Researcher: The target is a death-on-curing family protein from Pseudomonadota, with the sequence MSTPLDIDAVVLINEALTGNRCSEERKQRVGGCLSSYSYYDTVREQITSIVVSLLKGHFFQDGNKRTALAIYLDLCQNNGIKFLSDQDRLGDVLIDIAANQRGITENTRLLFPD

The starting minibinder is MDRRRRFLRFFFPFFYPFFKFDDDDPDLNSEVDKLIELLNSDDAPEEEIEEEAEKLADYFFKTGSPEQIEAFERLSEFFERL

A model of the two together, with the target as the first chain:
Amino acid sequence: MSTPLDIDAVVLINEALTGNRCSEERKQRVGGCLSSYSYYDTVREQITSIVVSLLKGHFFQDGNKRTALAIYLDLCQNNGIKFLSDQDRLGDVLIDIAANQRGITENTRLLFPD
Amino acid sequence: MDRRRRFLRFFFPFFYPFFKFDDDDPDLNSEVDKLIELLNSDDAPEEEIEEEAEKLADYFFKTGSPEQIEAFERLSEFFERL
Repeated sequence: MSTPLDIDAVVLINEALTGNRCSEERKQRVGGCLSSYSYYDTVREQITSIVVSLLKGHFFQDGNKRTALAIYLDLCQNNGIKFLSDQDRLGDVLIDIAANQRGITENTRLLFPD
Repeated sequence: MDRRRRFLRFFFPFFYPFFKFDDDDPDLNSEVDKLIELLNSDDAPEEEIEEEAEKLADYFFKTGSPEQIEAFERLSEFFERL
């Protein structure tokens, strides 16, 4: 990605959405768990990898779905990728991804249908 | 870039999830939809984006909990240092 993920921003966004305060240990765990997205070749797959990790990884006490949504939008905007703009569909897609076990290719198609 | 511009660019993703899930105000929904359309457009004027984001920010400060507002201020300070 031309604008890489900033772990401090991820944590601050969750804190702003929930009103909670994250410990330094949780920040370090989040950073470690989200560092592998560069394994994928495309920006869309990299964004998808990060979003899926936030949805399923239980990194935060609260607001994991809202944080994943916020980061999806932020990464798309910062990398010049159009995001799924049908508000009802995007929420449903995130819930569906969280509830099912799929590979990166299928999850990327759900978040970036064209 | 000033604190307000950095805040609006980094905090827009926050406002959409905050408002869209808990809100049936038609005027607020219209402003959220307008901001989404502007951000997905390649040629939207930044001034228009900032104006819409300010309306949503004003609503957030009116309705957010003290804890959410404090955390938002920390996020704003983080962006000012970037």

How does it sit?

Modeller: Every structure and binding effect here is computed, not measured. The binder's first helix and following loop lay phenylalanines, prolines and a tyrosine against the target's Leu17, Leu69, Ala70, Leu73 and Phe83. Its second helix meets the target's Phe83 and Gln87. Its fourth covers the target's stretch from Asp6 to Arg21, with binder Arg74 forming a salt bridge to target Glu15.

Researcher: Does F10L+F78H leave binding better or worse than at the start?

Modeller: Better, by prediction, so this becomes the current lead. In the binder's fourth helix, His78 keeps the phenylalanine's packing on target Ala9 and Leu12 and adds a hydrogen bond to target Asp6. A polar ring plausibly suits this acidic edge. Binder position 10 has no steady contact either way, though its contribution cannot be separated.

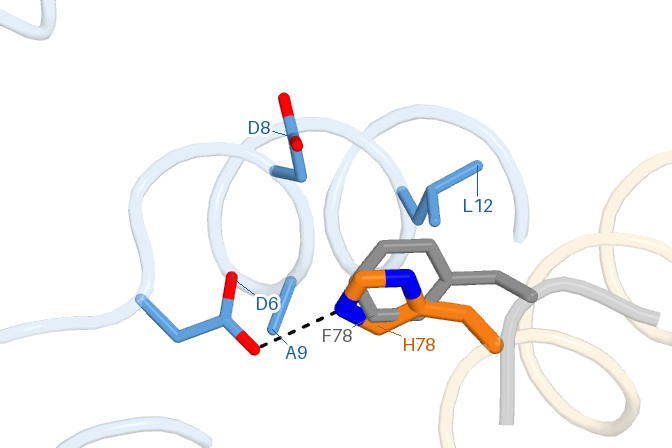
F78H is shown with the old side chain gray, the new one orange, and the target's Asp6, Asp8, Ala9 and Leu12 blue. Throughout, dashed lines are the polar contacts of just the one model drawn; some don't hold up in repeat predictions, and the text doesn't count them.

Researcher: Does K20W+L75Y compromise recognition of the target?

Modeller: Yes, predicted recognition suffers. The binder's loop residue 20 leaves target Gln87 and, as tryptophan, spreads over target Lys65, Arg66, Leu69, Gly91 and Leu94. Binder Phe21 loses its hold on that leucine, so the big ring may simply displace a neighbour. Binder Tyr75 covers target Leu12 and Ile13, as leucine does.

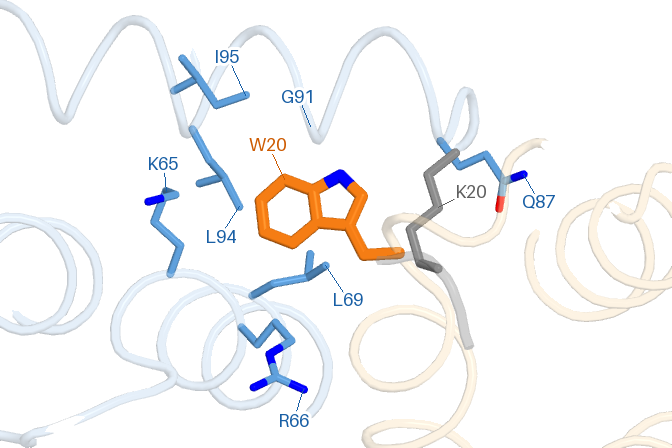
K20W is shown with target residues including Arg66, Leu69, Gln87 and Leu94.

Researcher: Is the interaction likely to be reinforced by Y16W+I36D?

Modeller: No, it is predicted to be undermined. Binder Tyr16 reaches target Leu69, Leu73 and Gln87, whereas tryptophan keeps only Leu73. In the binder's second helix, Ile36 rests on target Gln87, but aspartate only grazes that area, possibly bringing a charge with no partner.

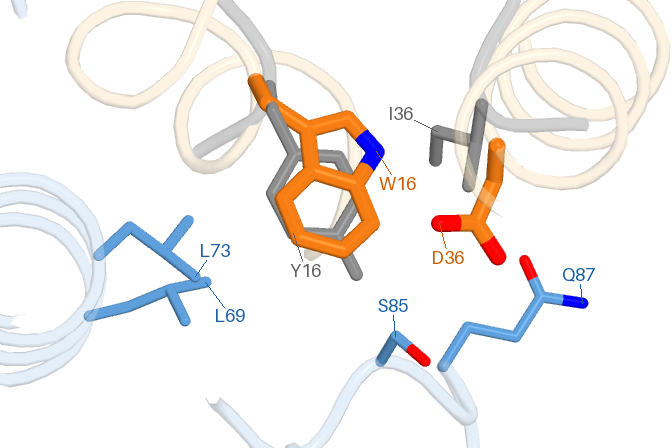
Y16W and I36D are shown with the target's Leu69, Leu73, Ser85 and Gln87.

Researcher: Does F14Y+R74K weaken or strengthen binding?

Modeller: It weakens predicted binding. Binder residue 14 moves from target Ala16 and Leu17 to Ile13. Binder Lys74 keeps the positive charge but loses the salt bridge to target Glu15, perhaps because it lacks arginine's reach and broad hydrogen-bonding tip.

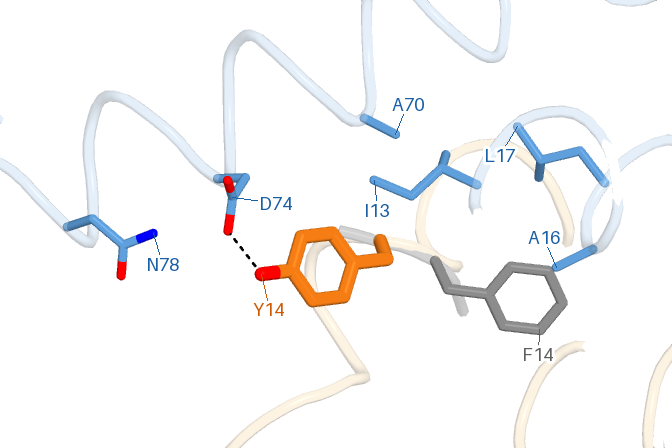
F14Y is shown with target residues including Ile13, Ala16 and Leu17.

Researcher: Is the P13V+I36G variant an improvement on the current lead?

Modeller: Yes, a predicted improvement, and both substitutions carry forward. In the binder's first helix, Pro13 touches target Asp74, while valine also reaches Ala70 and Leu73. Valine offers a branched nonpolar surface and restores a backbone NH, which may suit the helix. Binder Gly36 gives up contact with target Gln87, so that packing appears dispensable.

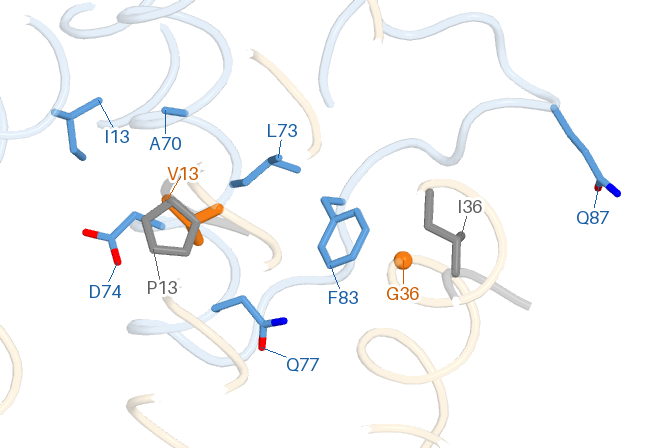
P13V and I36G are shown with target residues including Ala70, Leu73, Asp74 and Gln87.

Researcher: Claim: F12W+Y16K binds better than the current lead. Agree or disagree?

Modeller: Disagree; it is predicted to bind worse. Binder Trp12 settles on target Leu73 and Phe83, where phenylalanine only brushes Leu73. But binder Lys16 trades tyrosine's packing on target Leu69 and Leu73, and its hydrogen bond to Asp86, for contact with Gln87. Losing the ring from this hydrophobic patch is the likelier cost.

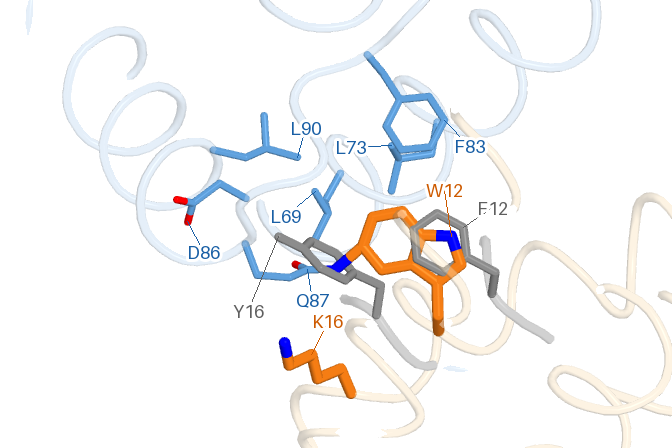
Y16K and F12W are shown with target residues including Leu69, Leu73, Phe83 and Asp86.

Researcher: Does F72L+F79I leave binding better or worse?

Modeller: Worse, in the model. Both sit in the binder's fourth helix. Residue 72 only skims target Ala16 either way, and residue 79 loses a faint touch on target Ala9. These small changes explain little, though binder Arg9 also loses a salt bridge to target Asp74.

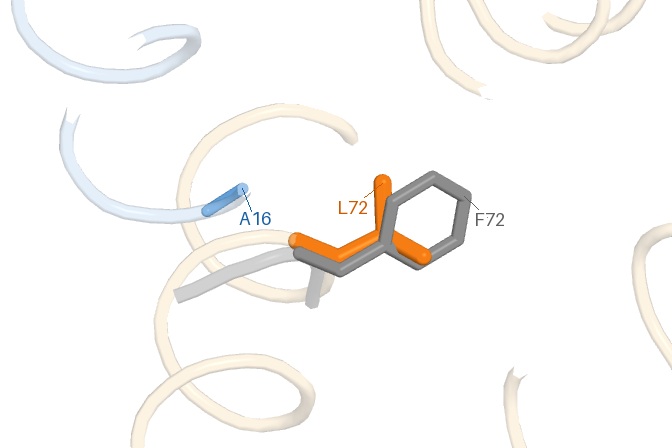
F72L is shown with the target's Ala16.

Researcher: Does F12Y+R74W compromise recognition?

Modeller: Yes, severely, according to the prediction. Binder Trp74 lies across target Leu12, Glu15, Ala16 and Arg21 but cannot form arginine's salt bridge. Binder Tyr12 shifts toward target Phe83, and the bridge from binder Arg9 to target Asp74 also goes. Extra nonpolar surface seems a poor exchange for paired charges.

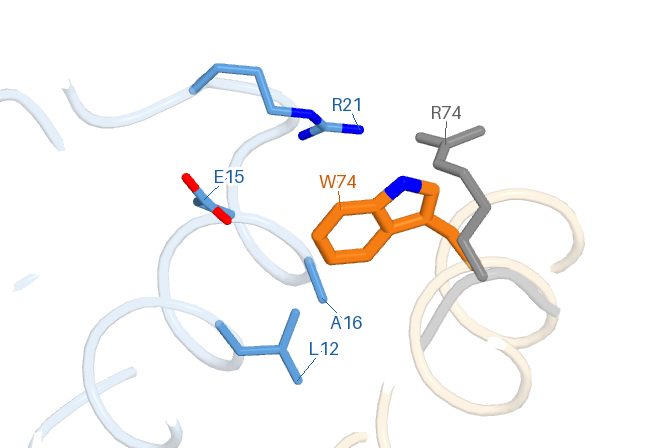
R74W is shown with the target's Leu12, Glu15, Ala16 and Arg21, the old binder laid onto the new pose.

Researcher: Is P17V+F79M likely to reinforce the interaction?

Modeller: No, the model expects it to loosen. Binder Val17 keeps proline's contacts with target Leu69 and Ala70, gains Leu17 and Arg66, and loses Leu73. Binder Met79 stays marginal, and binder Arg9 again loses its salt bridge. Proline's rigidity may help shape the loop, but the contacts do not settle the cause.

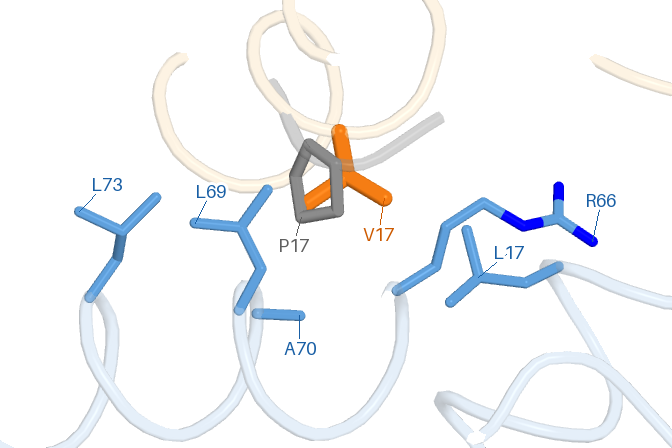
P17V is shown with the target's Leu17, Arg66, Leu69, Ala70 and Leu73.

Researcher: Does F21V+D33S weaken or strengthen binding?

Modeller: The computed binding weakens. Binder Phe21 reaches from the loop to target Lys65, Arg66, Leu69, Gly91 and Ile95, while valine makes no steady contact. Binder Ser33 removes a negative charge near target Asp86, but any relief apparently fails to offset the lost ring.

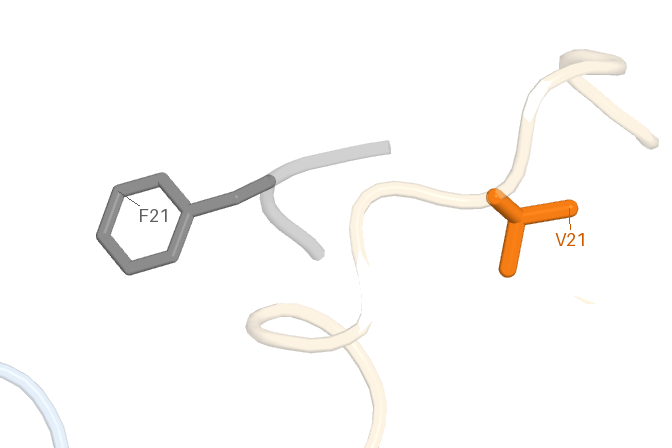
F21V is shown with the old binder laid onto the new pose and no target residue close enough to draw.

Researcher: Does F12W+A71G improve on the current lead?

Modeller: Yes, it is a predicted step forward and takes over as the lead. Binder Trp12 covers target Leu73, Gln77 and Phe83, far more than phenylalanine does. Binder Gly71 retreats from target Glu15 and barely meets Ala16. Tryptophan's broad face is a plausible source of the gain, which would point to Y16K as the earlier problem, though neither variant isolates it.

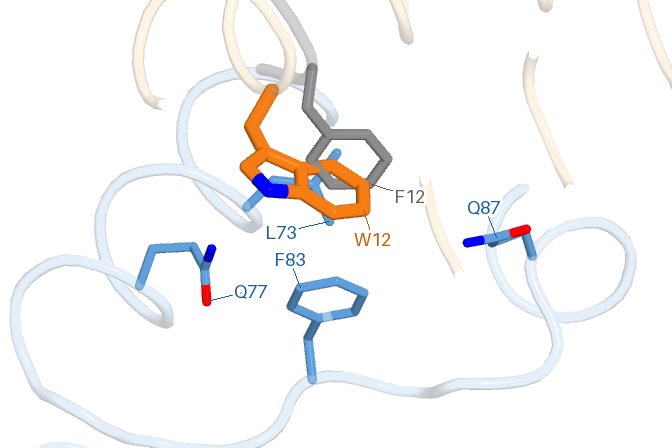
F12W is shown with the target's Leu73, Gln77, Phe83 and Gln87.

Researcher: Claim: F21G+E67L is the better binder. Agree or disagree?

Modeller: Disagree; predicted binding is far worse. Glycine removes binder Phe21's packing on target Arg66 and Leu69, and binder Pro17 also lets go of target Leu69 and Ala70. Binder Leu67 touches target Gly19 just as glutamate does. As with valine at 21, the loop seems to miss an anchor, and glycine may make it floppier too.

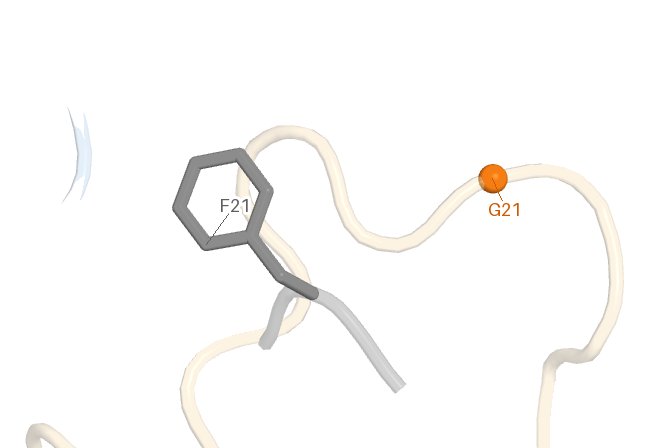
F21G is shown with the old binder laid onto the new pose and no target residue near enough to draw.

Researcher: Is binding better or worse with F14Y+F18Y?

Modeller: It is predicted to be worse. Binder Tyr14 keeps the packing on target Ala16 and Leu17 and adds a hydrogen bond to the backbone of Ala16, while binder Tyr18 stays on target Leu17. The contacts show no loss, but shielding hydroxyls from water may cost more than the new bond repays.

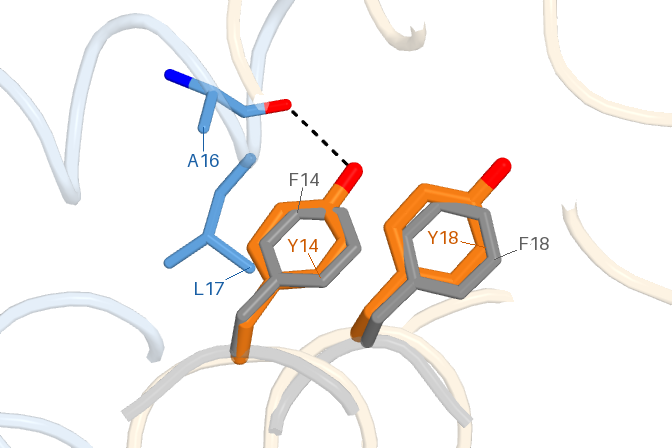
F14Y and F18Y are shown with the target's Ala16 and Leu17.

Researcher: Does G64A+F72M compromise recognition?

Modeller: No, predicted recognition improves, and both are kept. Flexible binder Met72 nestles against target Ala16, which phenylalanine only skims, while binder loop position 64 has no steady contact either way. The whole pose also shifts: binder Arg6 replaces Arg9 as the partner of target Asp74, binder Leu10 reaches target Ile13, and binder Trp12 leaves target Phe83. The gain may come from this reseating.

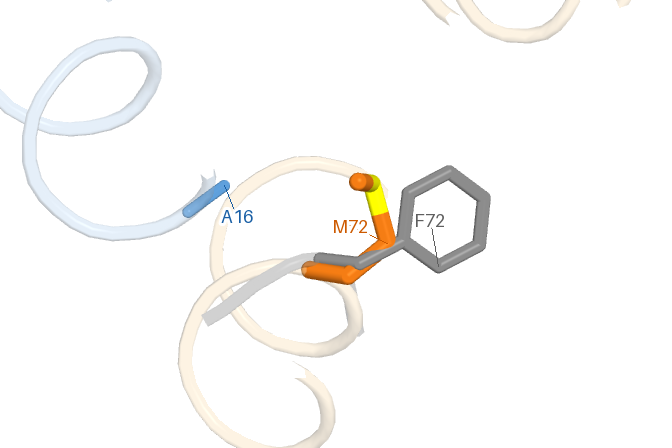
F72M is shown with the target's Ala16.

Researcher: Is the interaction likely to be reinforced by K20M+Q68E?

Modeller: No, it is predicted to be badly undermined. Binder Gln68 hydrogen-bonds to the backbone of target Leu17, and glutamate loses that bond, probably because it has no amide hydrogen to donate. Binder Met20 packs on target Leu69 and Gln87, whereas lysine only brushes Asp88. The pose shifts, undoing the new contacts of binder Arg6 and Leu10.

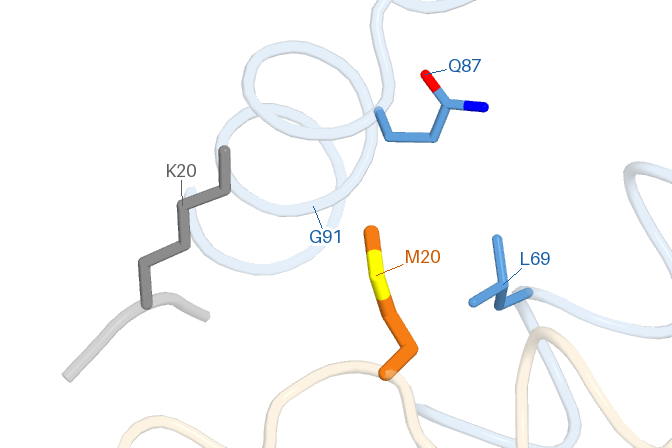
K20M is shown with the target's Leu69, Gln87 and Gly91, the old binder laid onto the new pose.

Researcher: Does F14L+K20M weaken or strengthen binding?

Modeller: It weakens binding in the prediction. Binder Leu14 packs on target Ala16 and Leu17 but lacks the backbone hydrogen bond that Phe14 makes with target Arg66. Binder Met20 again finds target Leu69 and Gln87, and the pose shifts similarly. The shared methionine may drive that shift, and the larger drop with Q68E hints that the glutamine matters.

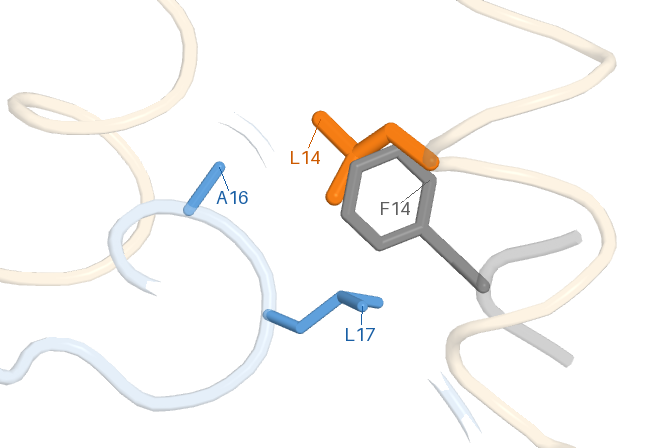
F14L is shown with the target's Ala16 and Leu17, the old binder laid onto the new pose.

Researcher: Which design comes out best overall?

Modeller: The one carrying F10L+F12W+P13V+I36G+G64A+A71G+F72M+F78H. It is predicted to bind far better than the start, with a confidently modelled interface. Its sequence is MDRRRRFLRLFWVFFYPFFKFDDDDPDLNSEVDKLGELLNSDDAPEEEIEEEAEKLADYFFKTASPEQIEGMERLSEHFERL

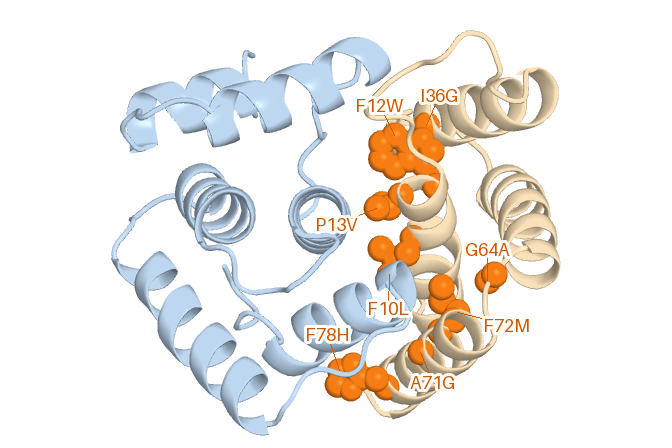
The whole final complex is shown with the target pale blue, the binder pale orange, and side chains that differ from the start as orange spheres.

Researcher: What does this target want from a binder?

Modeller: Substitutions come in pairs here, so individual preferences are inferences. The predictions favor nonpolar cover over the target's Leu17, Leu69, Ala70 and Leu73, supplied by tryptophan at binder position 12, valine at 13, phenylalanine at 14 and tyrosine at 16. In the final pose, binder Phe18 occupies the patch around target Gly91 and Leu94. Binder Phe21 no longer makes steady contact, although both variants that shrink it fare worse in earlier poses.

Along the target's first helix, they favor binder Leu75 on Leu12 and Ile13, and a flexible methionine at binder position 72 against Ala16. Polar groups do best with specific partners: binder Arg6 with target Asp74, binder Arg74 with target Glu15, binder His78 with target Asp6, and binder Gln68 with the backbone of target Leu17.

On the binder, the predictions argue against replacing Arg74, Gln68 or Tyr16, adding a hydroxyl at 14, or putting a large hydrophobic residue at 20. Extra contact alone is a poor guide, especially when it displaces a neighbour or costs a salt bridge.